# A nanobody against a DUF4242 protein, one candidate at a time

The target was a DUF4242 domain-containing protein from Actinomycetes, and the sequence used may represent just one domain of it. The binder was a nanobody (VHH).

Target sequence: MYLAIVTLVPGAATPRQPIDEQVLVDVLWTRVTPTDRIEHISTAVSADVIELGFYVHAENRREADRAARSIGDRACGTVPVLREWRPAPGARDQ

Starting nanobody: QVQLQESGGGLVQPGGSLRLSCAASGTSDGLIAMGWYRQAPGKERELVASIRLRDRTKYAESVEGRFTISRDNVKNTLYLQMNSLKPEDTAMYYCRDRVSLSWGQGTQVTVSS

Here is the predicted structure of the unmutated complex.
Amino acid sequence: MYLAIVTLVPGAATPRQPIDEQVLVDVLWTRVTPTDRIEHISTAVSADVIELGFYVHAENRREADRAARSIGDRACGTVPVLREWRPAPGARDQ
Amino acid sequence: QVQLQESGGGLVQPGGSLRLSCAASGTSDGLIAMGWYRQAPGKERELVASIRLRDRTKYAESVEGRFTISRDNVKNTLYLQMNSLKPEDTAMYYCRDRVSLSWGQGTQVTVSS
Repeated sequence: MYLAIVTLVPGAATPRQPIDEQVLVDVLWTRVTPTDRIEHISTAVSADVIELGFYVHAENRREADRAARSIGDRACGTVPVLREWRPAPGARDQ
Repeated sequence: QVQLQESGGGLVQPGGSLRLSCAASGTSDGLIAMGWYRQAPGKERELVASIRLRDRTKYAESVEGRFTISRDNVKNTLYLQMNSLKPEDTAMYYCRDRVSLSWGQGTQVTVSS
């Protein structure tokens, strides 16, 4: 089991709407498939950062991070409350 | 875009019952997280009941035990069963899709003798 974190940052200078973390978790679950092998989802929301935590049954850290990134990308493209957010580029995008 | 239409409001005597409906259209995800809100004249809009994924519900203390939120995912319809109605339940009732942040136009509930 691996905890994989996807970090989101604001996109353009667009007014942000408040984020209900319970609703965010619910919507994230609708973007997960059985093949993602997600056991649990957690979130942390701050003024400038959203962290999505995925607990993944993967063979290794790299597969877990790839699965989490894929879910994060799907969510940012389709979830209205995340429309103004983008995945942060990171040195550990494995 | 999500559109919400409430119905089922009306005039009812104290102790009576009403069932509100909220028909949702334009959603590709269905009813994931929904709520009923109400606003009496001169008051702020308040949460009455909410329902989330896996049927997790929450109620305002003033309505707990008397009101029941439910949904029909086949018909994309949210319900509020209101029993043992009191004059203080008089308000405009609004449906909200908490995913799209959309509101309905509201349905009036009036409880009086």

All structures and binding effects described here were predicted computationally, not measured. Residues are numbered sequentially along each chain, without an antibody numbering scheme.

The starting design sat against a largely helical patch of the target. In the nanobody's CDR1, D29 formed a salt bridge with target R31, I32 rested on target D26 and T30, and A33 met target V23. In CDR2, R52 lay against target Q22 and D26, hydrogen-bonding to the backbone of the former and pairing with the charge of the latter. Binder L53 also touched target D26 and bonded to it through its own backbone. In CDR3, R98 paired with target D20 and covered target V23, V99 contacted target V27, and L101 reached target Q17.

Every mutation below is in the nanobody, and each candidate was built from and compared with the current lead, initially the starting design.

## 1. S100Y

Binder S100, in CDR3, had no consistent contact with the target. With tyrosine there, the candidate was a better predicted binder and became the current lead. Y100 settled against P80 in a target loop. Aromatic rings stack well on proline, so the gain probably came from covering a surface that serine was too small to reach.

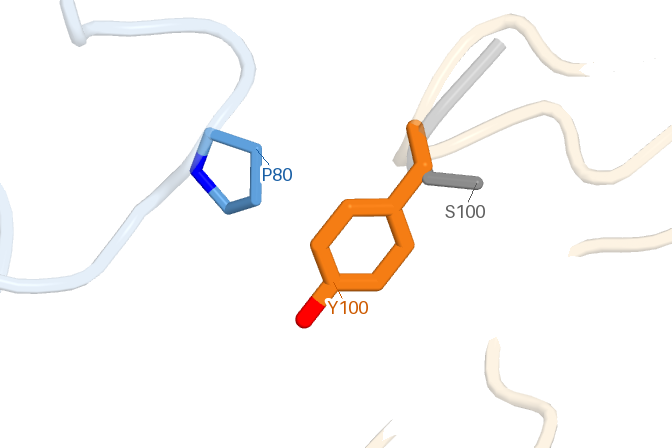
S100Y near target P80, with the old side chain in gray, the new one in orange and target residues in blue. In every panel, a dashed line is a polar contact in that particular model; the text follows the consensus of the predictions, so the two can differ.

## 2. R56W + V99L

Binder R56, in CDR2, made no lasting target contact, while V99 rested on target V27. Computed binding went down sharply, and the lead was kept. The candidate could not be placed reliably on the target, so there were no trustworthy contacts to show which mutation was responsible.

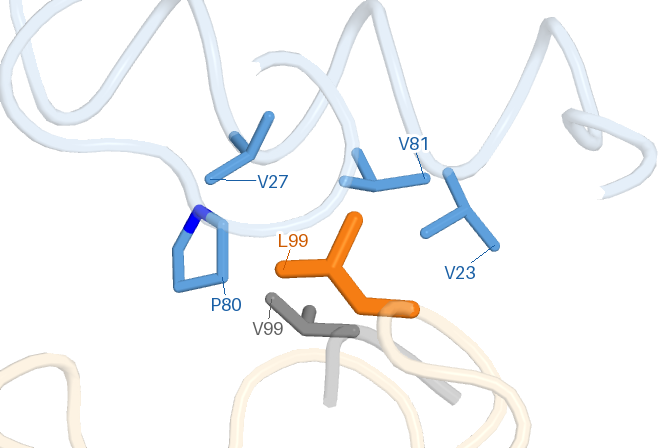
V99L with target V23, V27, P80 and V81.

## 3. V99L

Here the valine facing target V27 became leucine with no accompanying change. This was a much poorer predicted binder, again with an uncertain placement. V99L alone was therefore enough to cause a large drop, leaving the effect of R56W unknown. Both valine and leucine are hydrophobic, which suggests that shape mattered: leucine branches one carbon farther from the backbone.

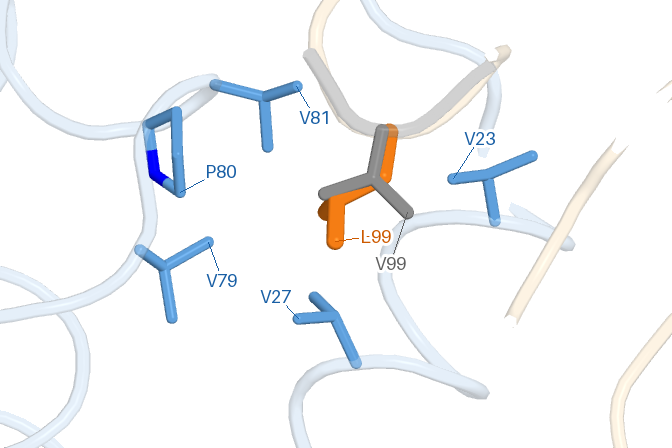
V99L with target V23, V27, V79, P80 and V81.

## 4. L53F + V99P

Binder L53 had touched and hydrogen-bonded to target D26, and V99 had contacted target V27. The pair was expected to reduce affinity greatly and was discarded. No dependable binding mode emerged. Proline restricts the backbone and removes its amide hydrogen, while phenylalanine adds bulk, but neither change could be singled out.

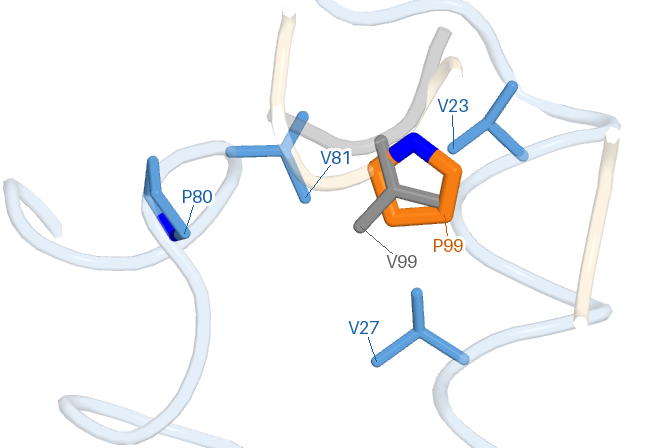
V99P with target V23, V27, P80 and V81.

## 5. L53R + V99A

The same binder positions, over target D26 and V27 respectively, received arginine and alanine. Computed binding went down, so the lead stood. R53 lay against target D26 and W29, but its backbone hydrogen bond was gone and no salt bridge appeared. A99 only grazed target V23, V27, P80 and V81. Either the missing bond or the looser hydrophobic fit could have contributed.

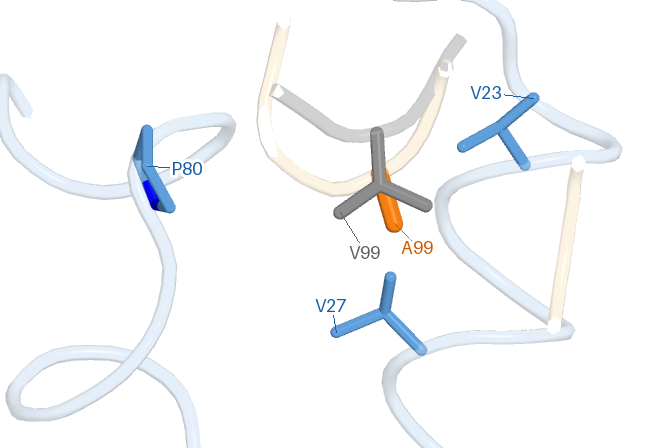
V99A with target V23, V27 and P80.

## 6. D29W + L101H

Binder D29 had paired with target R31, and binder L101 had touched target Q17. The result was a far poorer predicted binder whose position on the target was unresolved. Tryptophan cannot supply the charge for the salt bridge, which may explain part of the loss, although histidine's share was not tested separately.

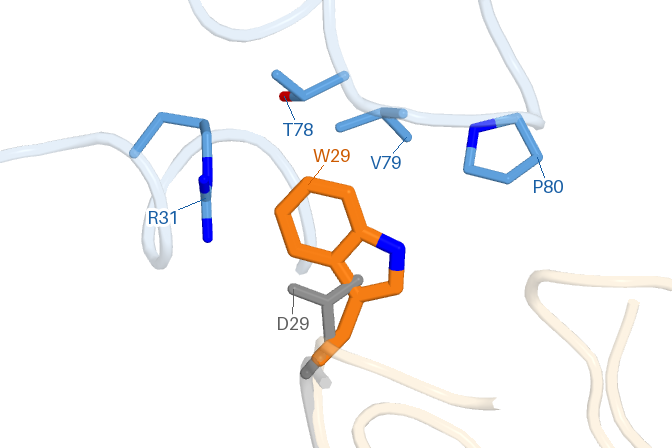
D29W with target R31, T78, V79 and P80.

## 7. R52T

Binder R52 lay along target Q22 and D26 and formed a salt bridge with the aspartate. Threonine in its place was expected to reduce affinity steeply, and the lead remained. The modelled complex was too uncertain to interpret, but such a short side chain plausibly could not reach either target residue.

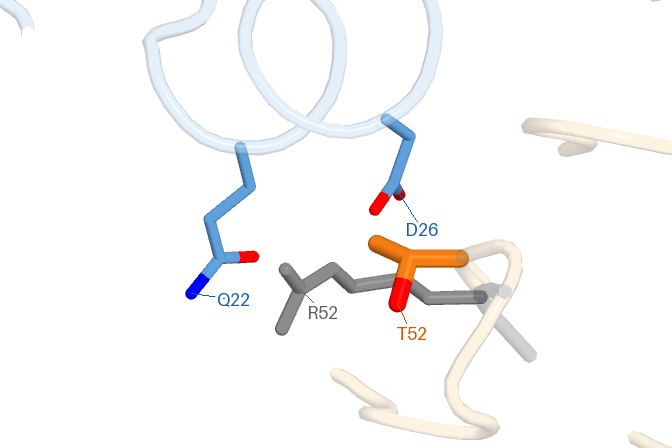
R52T with target Q22 and D26.

## 8. D29Y

This mutation exchanged the binder's acidic partner for target R31 for a tyrosine. Computed binding fell a long way, and no credible placement was found. As with tryptophan, a large neutral ring had replaced a small charged group. Lost charge pairing and poor accommodation of the ring were both possible causes.

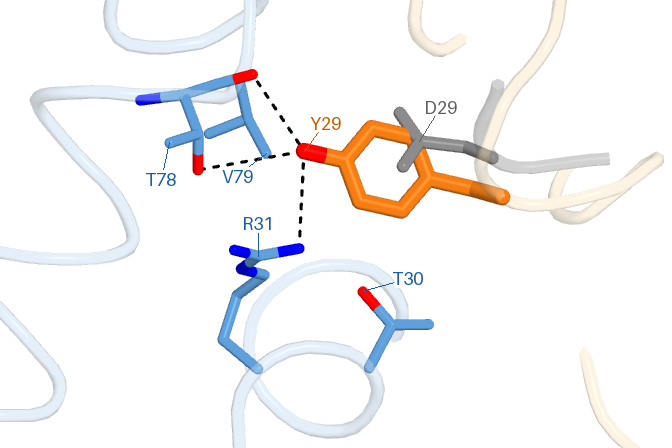
D29Y with target T30, R31, T78 and V79.

## 9. R52S + L53T

Both of these CDR2 residues had engaged target D26, and R52 had also contacted target Q22. The candidate was a much poorer predicted binder, without a reliable docked arrangement. The result agreed with the idea that a short side chain at binder position 52 left the helix uncovered, though L53T may have added to the loss.

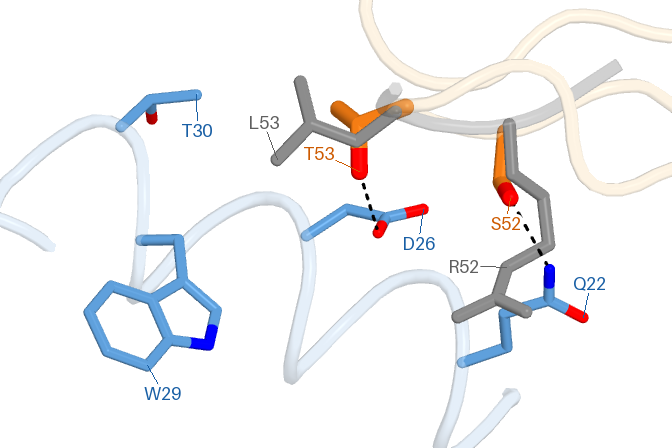
R52S + L53T with target Q22, D26, W29 and T30.

## 10. Y100L

Binder Y100 rested on target P80. Substituting leucine sent computed binding far down, so tyrosine stayed. The placement became uncertain, and a flat ring may simply have suited the proline better than a branched chain. Losing that contact did not fully explain the size of the drop, since the original serine had lacked it too.

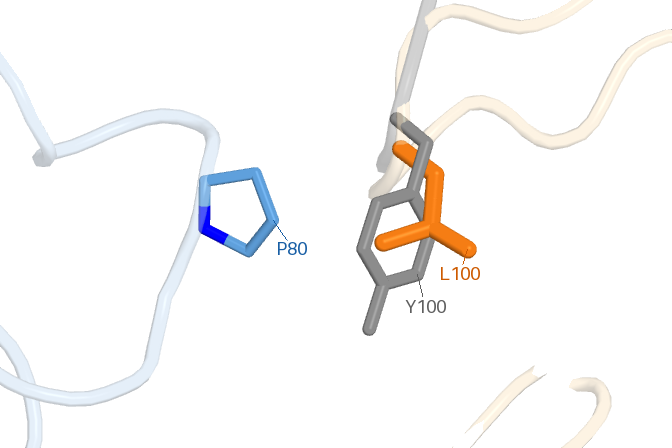
Y100L with target P80.

## 11. R98D

Binder R98 formed a salt bridge with target D20 and leaned on target V23. Reversing its charge was expected to reduce affinity, and the mutation was dropped. D98 had no bridge and only brushed target V23. Binder R52 gained a hydrogen bond to target Q22, which apparently did not compensate for losing arginine's reach and placing one acid near another.

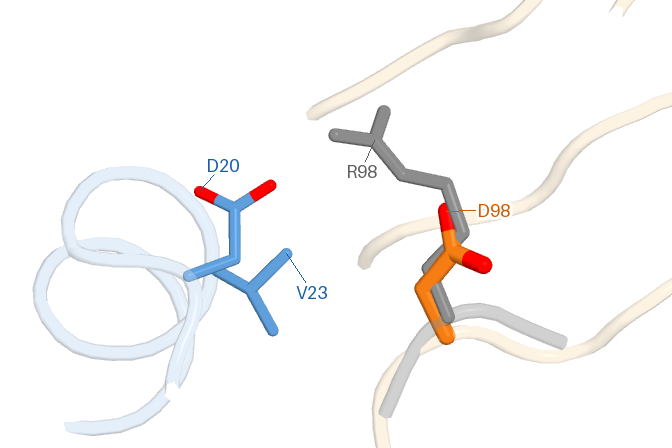
R98D with target D20 and V23.

## 12. D29G

Binder D29, the partner of target R31, was stripped of its side chain. This made a poorer predicted binder, and the lead was unchanged. G29 had no steady contact with the target. The drop was smaller than with tyrosine, suggesting that the salt bridge was useful and that a bulky replacement carried an additional cost.

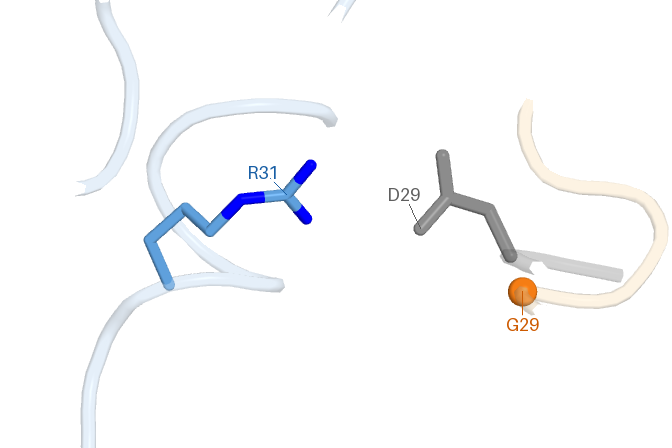
D29G with target R31.

## 13. V99T

Binder V99, against target V27, became the similarly shaped threonine. Computed binding went down, so valine was retained. The predicted arrangement was unreliable, but chemistry offered a likely reason: a hydroxyl had replaced a methyl group beside a nonpolar surface, where it may have found no hydrogen-bond partner.

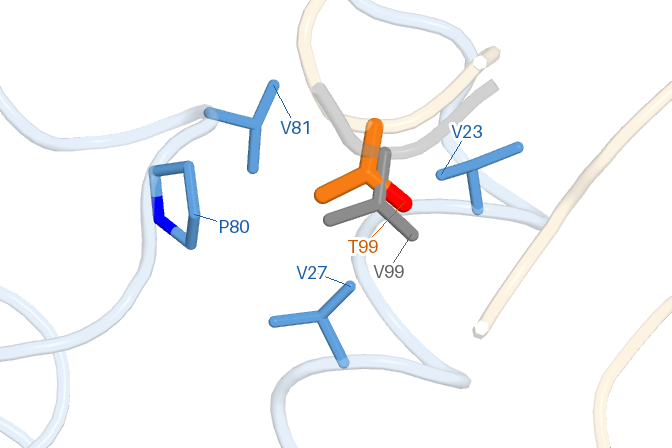
V99T with target V23, V27, P80 and V81.

## 14. I32F

Binder I32, in CDR1, lay against target D26 and T30. Phenylalanine produced a far poorer predicted binder and was not kept. There was no well-defined complex to inspect, though the larger, rigid ring may have crowded the target helix.

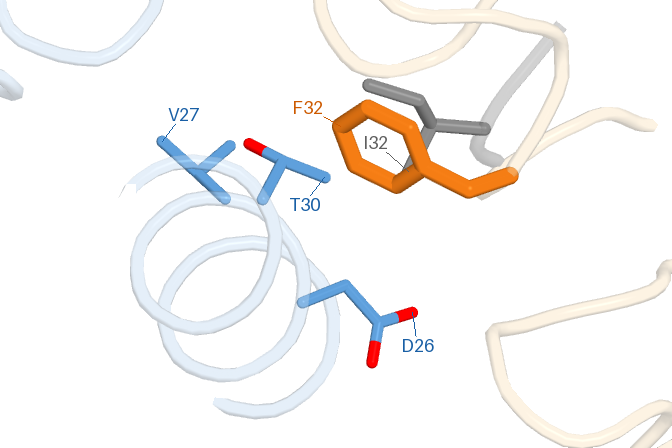
I32F with target D26, V27 and T30.

## 15. R52H + R56W

Binder R52 contacted target Q22 and formed a salt bridge with target D26, whereas R56 had no regular partner. Together, the mutations were expected to enhance affinity greatly, and this candidate became the current lead.

H52 still lay against both target residues, with a hydrogen bond to D26 replacing the salt bridge. W56 just skimmed target Q22. CDR3 also gained contacts: binder V99 met target V79 and formed a backbone-to-backbone hydrogen bond with target V81, while binder L101 touched target P80. The CDR2 changes may thus have let the whole nanobody seat more closely against the target loop. Neither was tested alone, so the credit belonged to the pair.

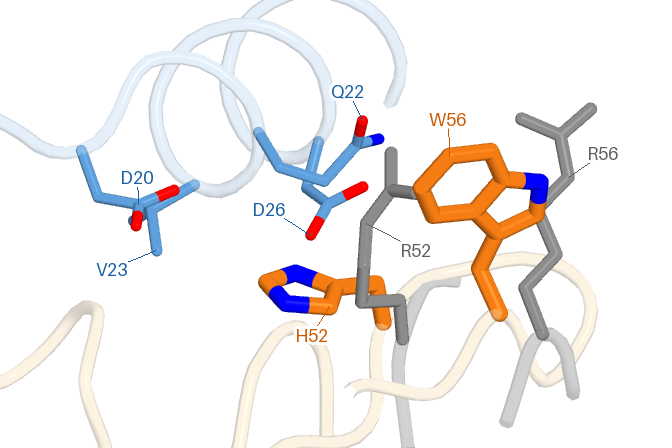
R52H + R56W with target D20, Q22, V23 and D26.

## 16. A33N + V99M

Binder A33 touched target V23, while V99 contacted target V27 and V79 and bonded to the backbone of target V81. Computed binding went up, and both mutations entered the current lead.

N33 kept the contact with target V23 and added a hydrogen bond to target D26, while M99 preserved valine's interactions. Binder L53 now reached target W29, and Y100 hydrogen-bonded to target R31. Meanwhile, binder I32 and H52 lost their contacts with target D26, so asparagine seemed to take over histidine's hydrogen-bonding role. Flexible, unbranched methionine may have fitted where leucine had not, but the surrounding sequence had changed and the two mutations were not separated.

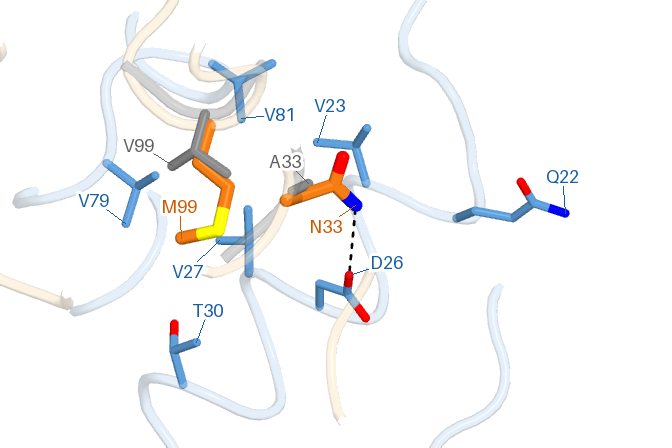
A33N + V99M with target Q22, V23, D26, V27, T30, V79 and V81.

## The final design

The best design overall was candidate 16, carrying A33N + R52H + R56W + V99M + S100Y. It was a far better predicted binder than the start, with a confidently modelled interface.

Final nanobody: QVQLQESGGGLVQPGGSLRLSCAASGTSDGLINMGWYRQAPGKERELVASIHLRDWTKYAESVEGRFTISRDNVKNTLYLQMNSLKPEDTAMYYCRDRMYLSWGQGTQVTVSS

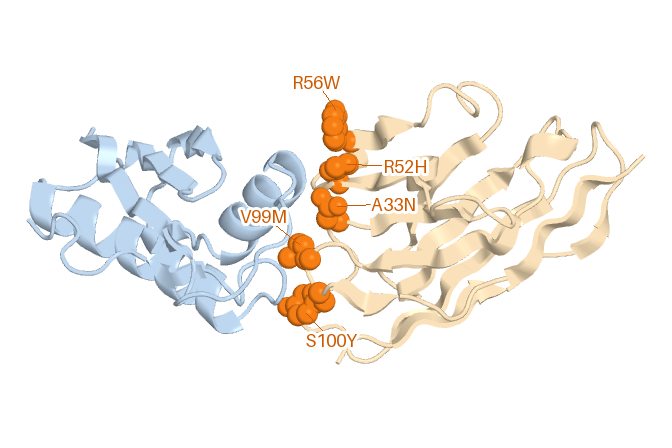
The whole final complex, with the target in pale blue, the nanobody in pale orange and the side chains that differ from the start as orange spheres.

## What this target wants from a binder

The predictions favored complementary charges: an acid at binder position 29 for target R31, and arginine at 98 for target D20 and V23. Target D26 was served by hydrogen bonds from binder N33 and the backbone of L53, whose side chain reached target W29. Binder I32 covered target T30, and H52 and W56, favored as a pair, rested on target Q22.

In CDR3, the predictions favored a well-fitting hydrophobic residue at 99, valine or methionine alongside N33, facing target V27 and V79 with its backbone bonded to target V81. Tyrosine at 100 suited target P80 and R31, and binder L101 ended up against target V81.

The predictions argued against removing the acid at binder position 29, especially for an aromatic ring, and against reversing the charge at 98. They also disfavored phenylalanine at 32, short side chains at 52, leucine or threonine at 99, and leucine at 100. Proline and alanine at 99 fared poorly too, although each was tested only alongside a change at 53.